The only tryptophan in the target sits in a helix, at a site it shares with leucines, phenylalanines, several charged residues and the tail of the chain. The target is an Antitoxin Xre/MbcA/ParS-like toxin-binding domain-containing protein from Alteromonas, and the binder is a 124-residue nanobody. None of these binders has been made or tested, and every structure and binding effect is a prediction.

Target sequence: MTNAELVELLGISVSTLSRRANAGKLGVGESEKVVRLVQMINAGITLFDGNKEKAMSWLKSPSRGLNGIQPITMISTYAGTSEVLAFIGRLEHGVYC

Starting nanobody: DVQLVESGGGLVHPGGSLRLSCAASGRTSSLHNVGWFRQAPGKDREFVAAINLLIDRTYYADSVQGRFTISRDNDKNSVYLQMNSLKPEDTAVYYCAASNIIRKRLLLEDVNYWGRGTQVTVSS

Predicted starting complex, target first:
Amino acid sequence: MTNAELVELLGISVSTLSRRANAGKLGVGESEKVVRLVQMINAGITLFDGNKEKAMSWLKSPSRGLNGIQPITMISTYAGTSEVLAFIGRLEHGVYC
Amino acid sequence: DVQLVESGGGLVHPGGSLRLSCAASGRTSSLHNVGWFRQAPGKDREFVAAINLLIDRTYYADSVQGRFTISRDNDKNSVYLQMNSLKPEDTAVYYCAASNIIRKRLLLEDVNYWGRGTQVTVSS
Repeated sequence: MTNAELVELLGISVSTLSRRANAGKLGVGESEKVVRLVQMINAGITLFDGNKEKAMSWLKSPSRGLNGIQPITMISTYAGTSEVLAFIGRLEHGVYC
Repeated sequence: DVQLVESGGGLVHPGGSLRLSCAASGRTSSLHNVGWFRQAPGKDREFVAAINLLIDRTYYADSVQGRFTISRDNDKNSVYLQMNSLKPEDTAVYYCAASNIIRKRLLLEDVNYWGRGTQVTVSS
């Protein structure tokens, strides 16, 4: 994922993201989006048995199981992130919760 | 309903290659996993390879990892198993299998549809 893509997803400038990431400081809303992004990426990597390239490719592609929406864009809300994580959970376990 | 038709089986020498095909017809949009199981005489049916159609993730049994490749052609509703470096222990009837269960791996208990099987024999 490029820095430009991260800026668009997280809603902050490249310089702001880089500076705050290096200092370990983000605002509350920014921190929550980063946490959701990390959670989704980690879940995707596990879904693909550690293959980061395939996981990122899937996260950035329209998904049949998510009504044609790219999973990565759903970090914009807590509800969207929860939907992607639940879908991944169904794939991992085959059980509806 | 879904029908699965296998082809491409045959007799080959050790070290040889075969390509199996599985053509799916009917309500194929409901399928989430398609793959291959095999059964040698006197043994249980065992998993070989599968592809999850929701995430395009492939899975292989340890015994075939690196030698077999599963792929698909969306336009033809077909799944292929390229089998390279074949060994006598690969001798079996190979069955196409499909499932409509949302699960990343194709489990035997999830299989809804089976093909008739195609014989693969690896002999010197």

Residues are numbered sequentially along each chain, without an antibody numbering scheme. At the start, the nanobody's CDR2 loop lies against target Leu47, Phe48, Trp58, Arg64 and Phe87, while CDR3 covers target Arg90 through Gly94. Both loops reach target Asp49. Each variant carries one replacement in the nanobody and is compared with the template, the best design up to that point.

Q: Binder Ile101, in CDR3, has no steady contact with the target. What does Ile101→Val do?

A: It is predicted to boost binding, and Val101 enters the template. The valine packs against target Tyr96, and neighboring binder Ile102 picks up target Cys97. A side chain one carbon shorter may let the loop settle closer to the target's tail.

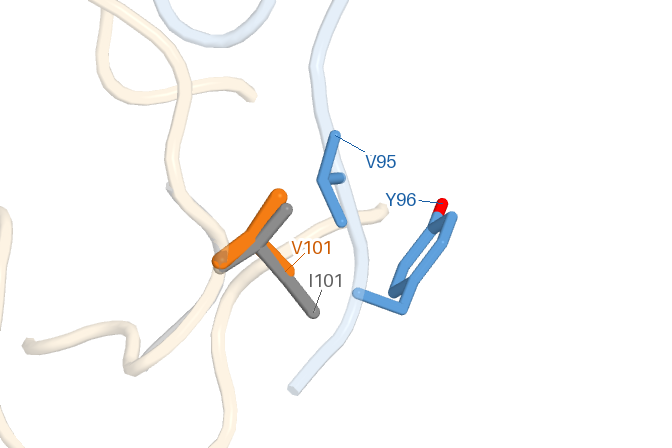
Ile101→Val beside target Val95 and Tyr96, with the old side chain in gray, the new one in orange and target residues in blue. Only one of the repeated predictions is pictured each time, with dashes for its possible hydrogen bonds; the description keeps to bonds found in a majority of the models.

Q: Binder Arg103, in CDR3, hydrogen-bonds to the backbone of target His93 and rests on Gly94. How does Arg103→Ser fare?

A: Predicted binding is sharply reduced. Serine only grazes target Arg90, Leu91 and Gly94, and binder Arg105 loses its salt bridge to target Asp49. Serine is probably too short to supply arginine's hydrogen bond or its packing.

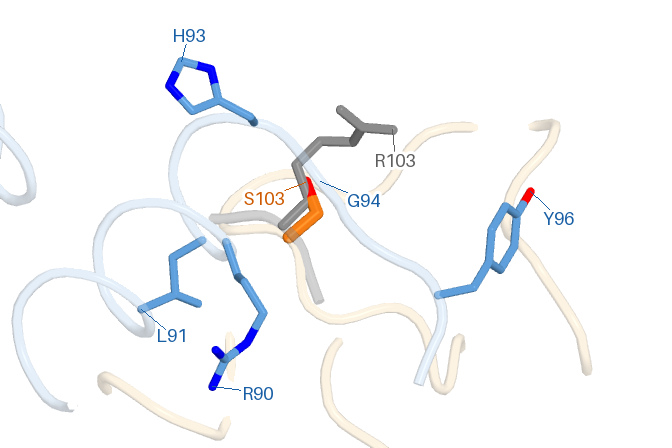
Arg103→Ser with target Arg90, Leu91, His93, Gly94 and Tyr96.

Q: In CDR2, binder Leu54 packs against target Arg64 and Phe87. What comes of Leu54→Ile?

A: The variant underperforms in silico. Isoleucine keeps the Arg64 contact but loses Phe87, although binder Ile55 gains target Leu91. The two isomers are similarly hydrophobic, so shape is the likely cause: isoleucine branches nearer the backbone and may reach the ring less well.

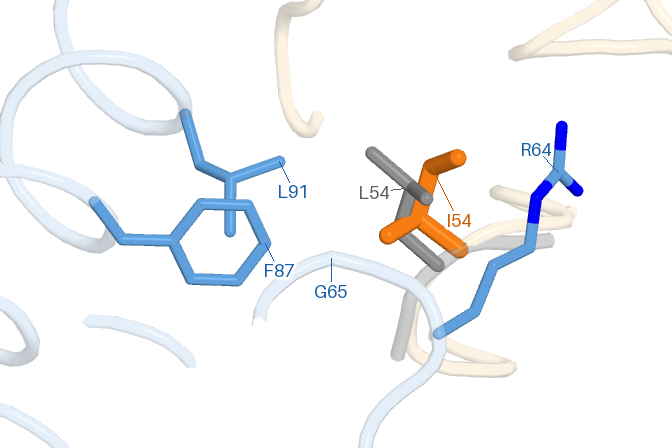
Leu54→Ile with target Arg64, Gly65, Phe87 and Leu91.

Q: What about Arg103→Trp, where the binder's arginine touches target Gly94 and bonds to the His93 backbone?

A: This replacement is predicted to diminish binding. The indole packs against target Glu92, His93 and Gly94, but the hydrogen bond is gone, and target Leu91 gains binder Ile55 while losing Ile102. Broader packing apparently does not make up for arginine's polar, charged tip.

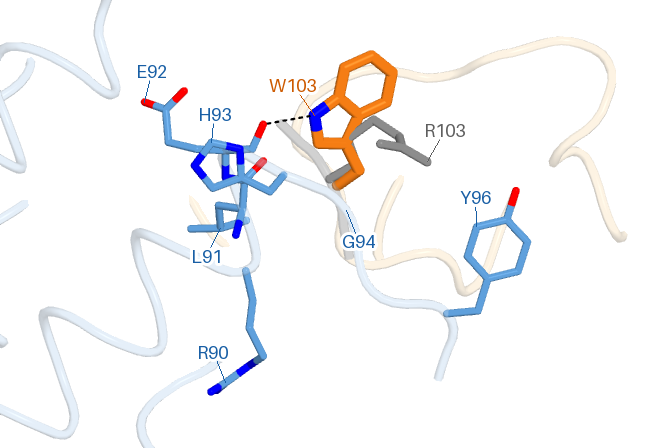
Arg103→Trp alongside target Glu92, His93, Gly94 and their neighbors.

Q: Binder Ser29, in CDR1, makes a backbone hydrogen bond to target Arg64. What is the effect of Ser29→Trp?

A: It outperforms the template in silico and is carried forward. The backbone bond persists, and the ring finds no contact of its own. Elsewhere, binder Ile55 adds target Phe87 and Leu91. The benefit may be indirect, and the contacts at position 29 do not explain it.

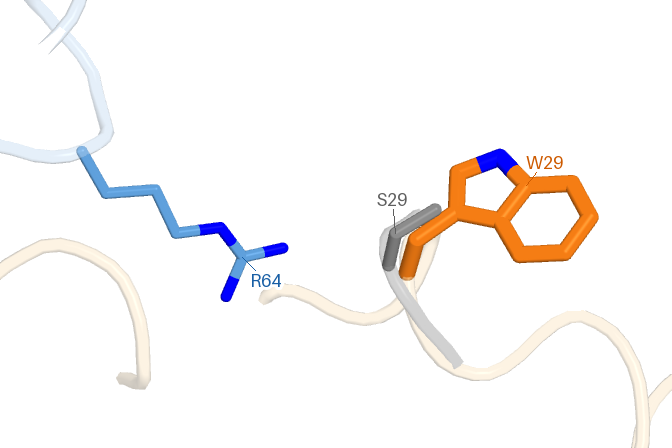
Ser29→Trp near target Arg64.

Q: Binder Ile55, in CDR2, now touches target Leu47, Phe48, Trp58, Phe87 and Leu91. Where does Ile55→Glu lead?

A: It is predicted to destabilize the complex severely. No reliable binding arrangement emerges, so new contacts cannot be assigned. A carboxylate among these nonpolar side chains would give up its water without finding a countercharge, which probably accounts for the result.

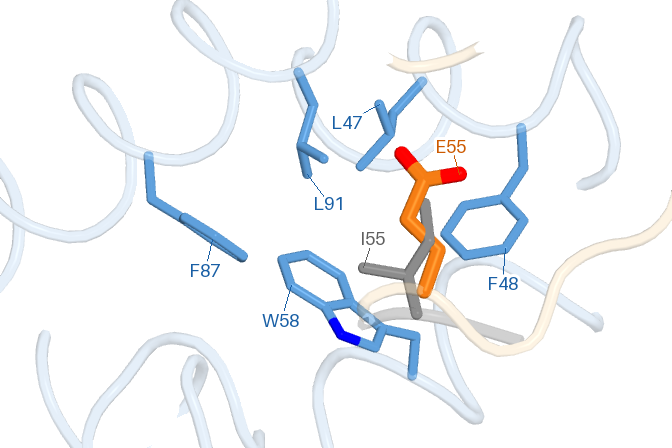
Ile55→Glu laid onto the template's pose, among target Leu47, Phe48, Trp58, Phe87 and Leu91.

Q: Binder Leu53, also in CDR2, only brushes target Arg64 in this template. What happens with Leu53→Arg?

A: Predicted binding is greatly reduced. The new arginine puts a positive charge close to that of Arg64, and repulsion is the likely problem. Binder Ile55 also slips off target Phe87 and Leu91, while binder Leu54 gains Leu91.

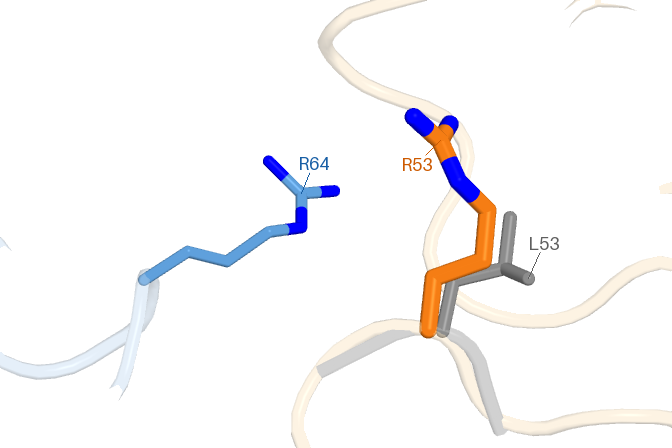
Leu53→Arg near target Arg64.

Q: Binder Asp110, in CDR3, hydrogen-bonds to target Tyr96. How does Asp110→Pro compare?

A: It underperforms by a wide margin in silico, and its placement on the target is too uncertain to read. Proline removes the side chain's hydrogen-bond acceptors and also constrains the backbone. Either could upset the loop, and this variant cannot separate the two.

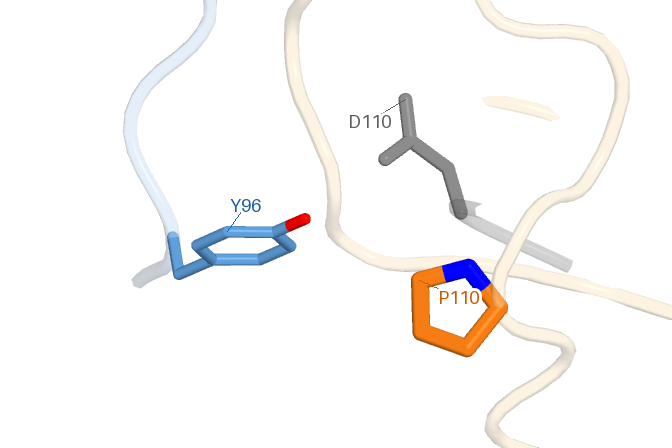
Asp110→Pro near target Tyr96.

Q: Suppose binder Leu53, with its faint touch on target Arg64, undergoes Leu53→Val. What follows?

A: The replacement is predicted to diminish binding. Valine is just as marginal against Arg64, but binder Ile55 loses target Leu91, and binder Arg57 loses a hydrogen bond to the backbone of target Leu47. Branching next to the backbone may shift how CDR2 presents these residues.

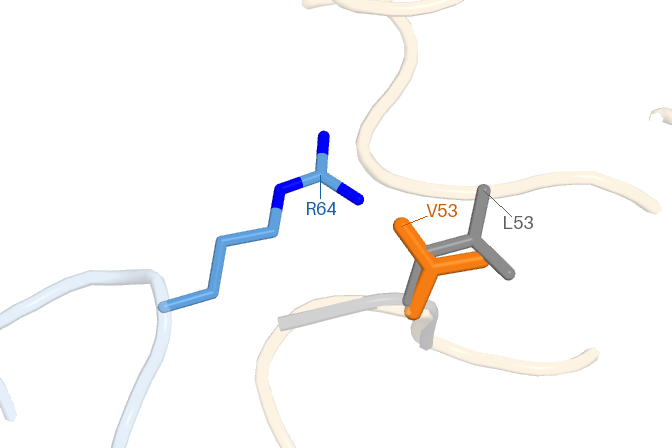
Leu53→Val near target Arg64.

Q: Binder Arg57, in CDR2, packs on target Phe48, bonds to the Leu47 backbone and forms a salt bridge with Asp49. What does Arg57→Asn do?

A: Predicted binding is improved, and Asn57 joins the template. Asparagine keeps Phe48 and trades the other two contacts for a hydrogen bond to target Lys54. Binder Lys104 gains a bond to the backbone of target Thr46, while binder Ile55 loses Leu91. A neutral amide may suit a spot near a lysine better than a positive charge does, especially as binder Lys104 and Arg105 already pair with Asp49.

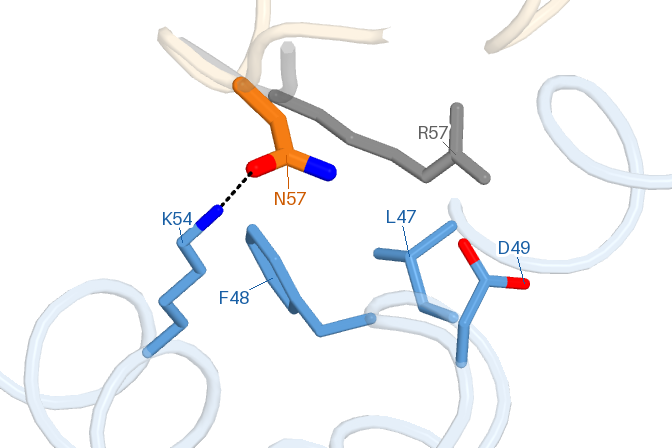
Arg57→Asn with target Leu47, Phe48, Asp49 and Lys54.

Q: Binder Asn52, in CDR2, makes only glancing contact with target Leu91. What results from Asn52→Gln?

A: Predicted binding is essentially unchanged, so the template keeps asparagine. Glutamine likewise skims Leu91, and binder Thr58 gains a backbone hydrogen bond to target Lys54, with no evident benefit. There seems to be room for a slightly longer neutral amide.

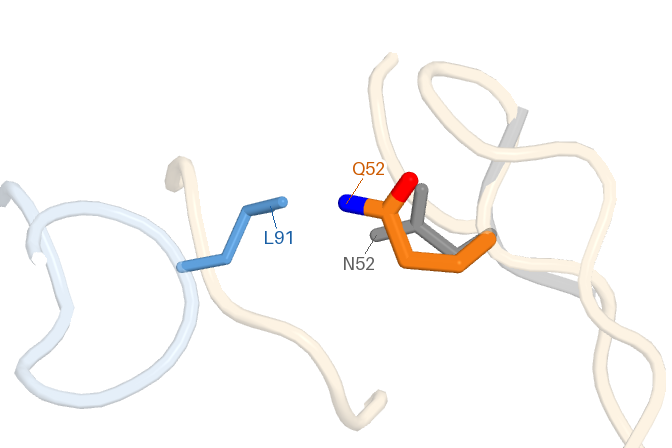
Asn52→Gln near target Leu91.

Q: Binder Arg105, in CDR3, forms a salt bridge with target Asp49. What is the consequence of Arg105→Asp?

A: It is predicted to destabilize the complex. Aspartate makes no lasting contact, binder Ile102 loses target Cys97, and binder Lys104 loses its bond to target Thr46, though binder Asp110 now packs on target Tyr96. A negative charge is plausibly unwelcome in the vicinity of Asp49.

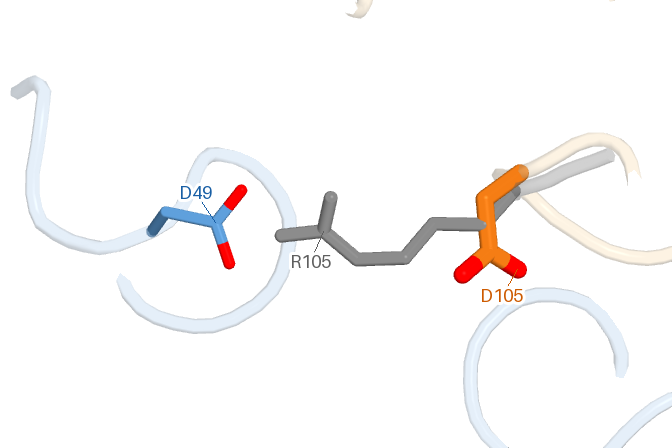
Arg105→Asp with target Asp49.

Q: Binder Trp29 bonds to target Arg64 through backbone alone. How does Trp29→Asp perform?

A: The two are about level in silico, and tryptophan stays. Aspartate preserves the same hydrogen bond. Since such different side chains fare alike, the earlier gain over serine probably owes little to the aromatic ring itself, and its cause remains unclear.

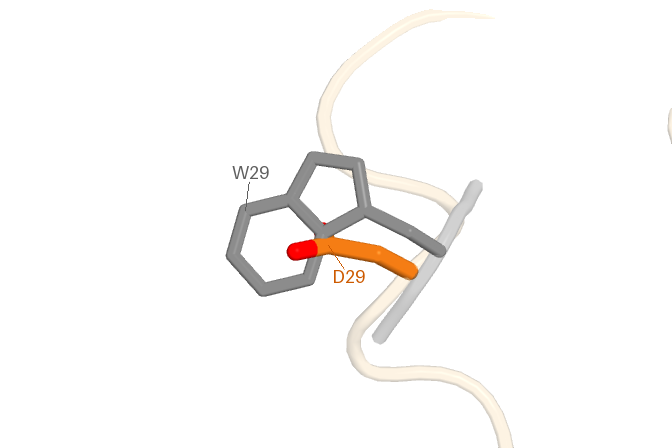
Trp29→Asp, with no target residue close enough to be drawn.

Q: Binder Leu53 still sits at the fringe of target Arg64. What does Leu53→Tyr bring?

A: It leaves predicted binding about where it was, and leucine is retained. Tyrosine hardly meets Arg64 either. Bulk therefore seems tolerated, which suggests that arginine's trouble here is its charge and valine's is its short, branched shape.

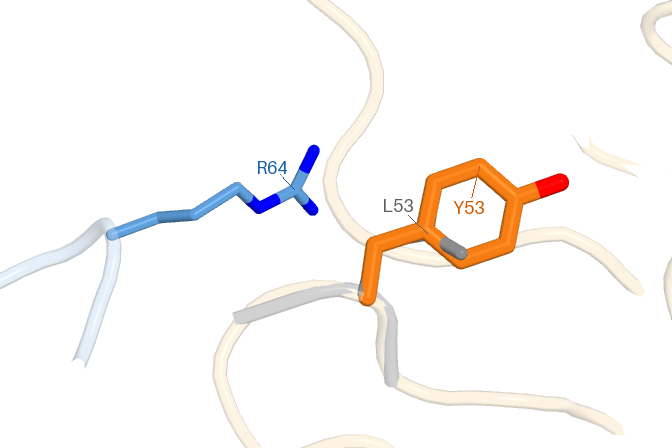
Leu53→Tyr near target Arg64.

Q: Take binder Arg105 and its salt bridge to target Asp49 again. What happens with Arg105→Lys?

A: Predicted binding holds steady, and the template keeps arginine. Lysine has no persistent target contact, so this particular salt bridge appears dispensable. Set beside the aspartate variant, the result suggests that the sign of the charge matters more than a fixed pairing.

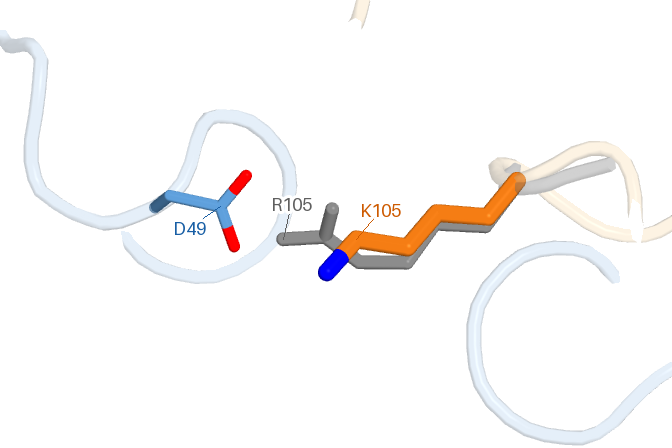
Arg105→Lys with target Asp49.

Q: Binder Thr58, in CDR2, lightly touches target Lys54. What comes of Thr58→Gln?

A: The variant is predicted neither to boost nor to diminish binding appreciably, so threonine remains. Glutamine makes equally scant contact with Lys54. This position probably lies at the rim of the interface, where either polar side chain can stay in water.

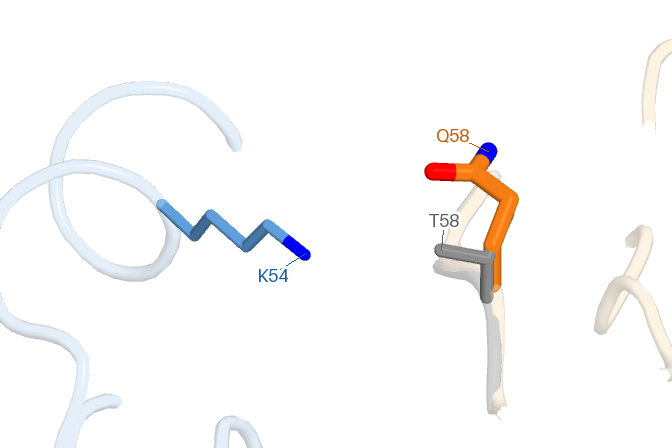
Thr58→Gln near target Lys54.

Q: Binder Arg103 still holds the backbone of target His93 and lies on Gly94. How does Arg103→Tyr fare?

A: Predicted binding is reduced. Like tryptophan, tyrosine covers target Glu92, His93 and Gly94 without the hydrogen bond. The grip on the tail also loosens: binder Val101 leaves target Tyr96, and binder Ile102 loses both target Cys97 and a backbone-to-backbone bond with Val95. Arginine may help align this whole stretch of CDR3.

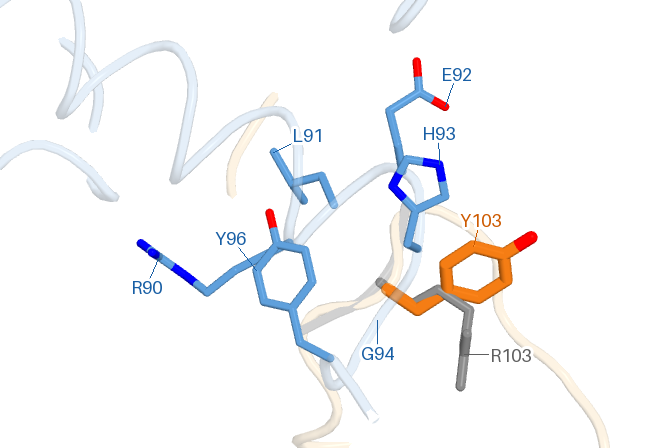
Arg103→Tyr alongside target Glu92, His93, Gly94 and their neighbors.

Q: What does Asn52→Arg do, given that the binder's asparagine scarcely reaches target Leu91?

A: It is predicted to destabilize the complex strongly, and no dependable pose is found. Since glutamine is tolerated, the likely difficulty is arginine's charge or greater length so near the target's hydrophobic patch.

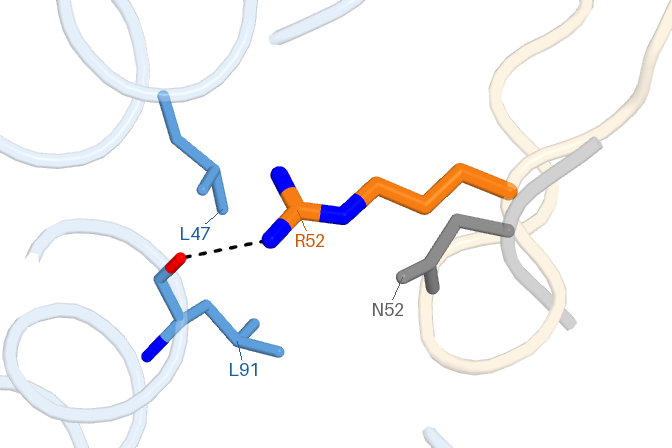
Asn52→Arg with target Leu47 and Leu91.

The best design overall carries Ser29→Trp, Arg57→Asn and Ile101→Val. It far outperforms the starting nanobody in silico, and its interface is predicted with confidence.

Final nanobody: DVQLVESGGGLVHPGGSLRLSCAASGRTWSLHNVGWFRQAPGKDREFVAAINLLIDNTYYADSVQGRFTISRDNDKNSVYLQMNSLKPEDTAVYYCAASNVIRKRLLLEDVNYWGRGTQVTVSS

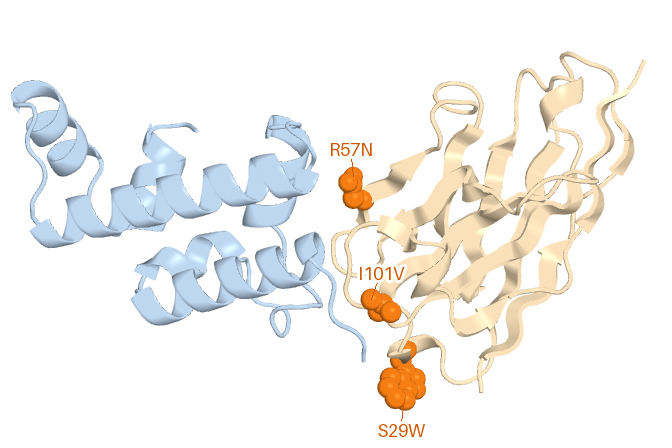
The whole final complex, with the target in pale blue, the binder in pale orange and the side chains that differ from the start as orange spheres.

For this target, the predictions favor a hydrophobic center. Binder Ile55 covers target Leu47, Phe48 and Trp58, Leu54 reaches target Arg64 and Phe87, and Ile102 lies on target Arg90, Leu91 and Cys97. Beside these, a compact valine at binder position 101 suits target Tyr96.

Around that center, they favor well-placed polar groups: a neutral amide at binder position 57 for target Lys54, arginine at 103 for the His93 backbone, and aspartate at 110 for Tyr96. Binder Lys104, though never varied, bridges target Asp49 and Glu92 in the model, and position 105 accepts arginine or lysine. Position 29 contributes through its backbone, with tryptophan and aspartate faring alike.

The predictions argue against a negative charge at binder position 55 or 105, arginine at 52 or 53, and proline at 110. They also disfavor valine at 53, isoleucine at 54, and serine or an aromatic ring in place of Arg103.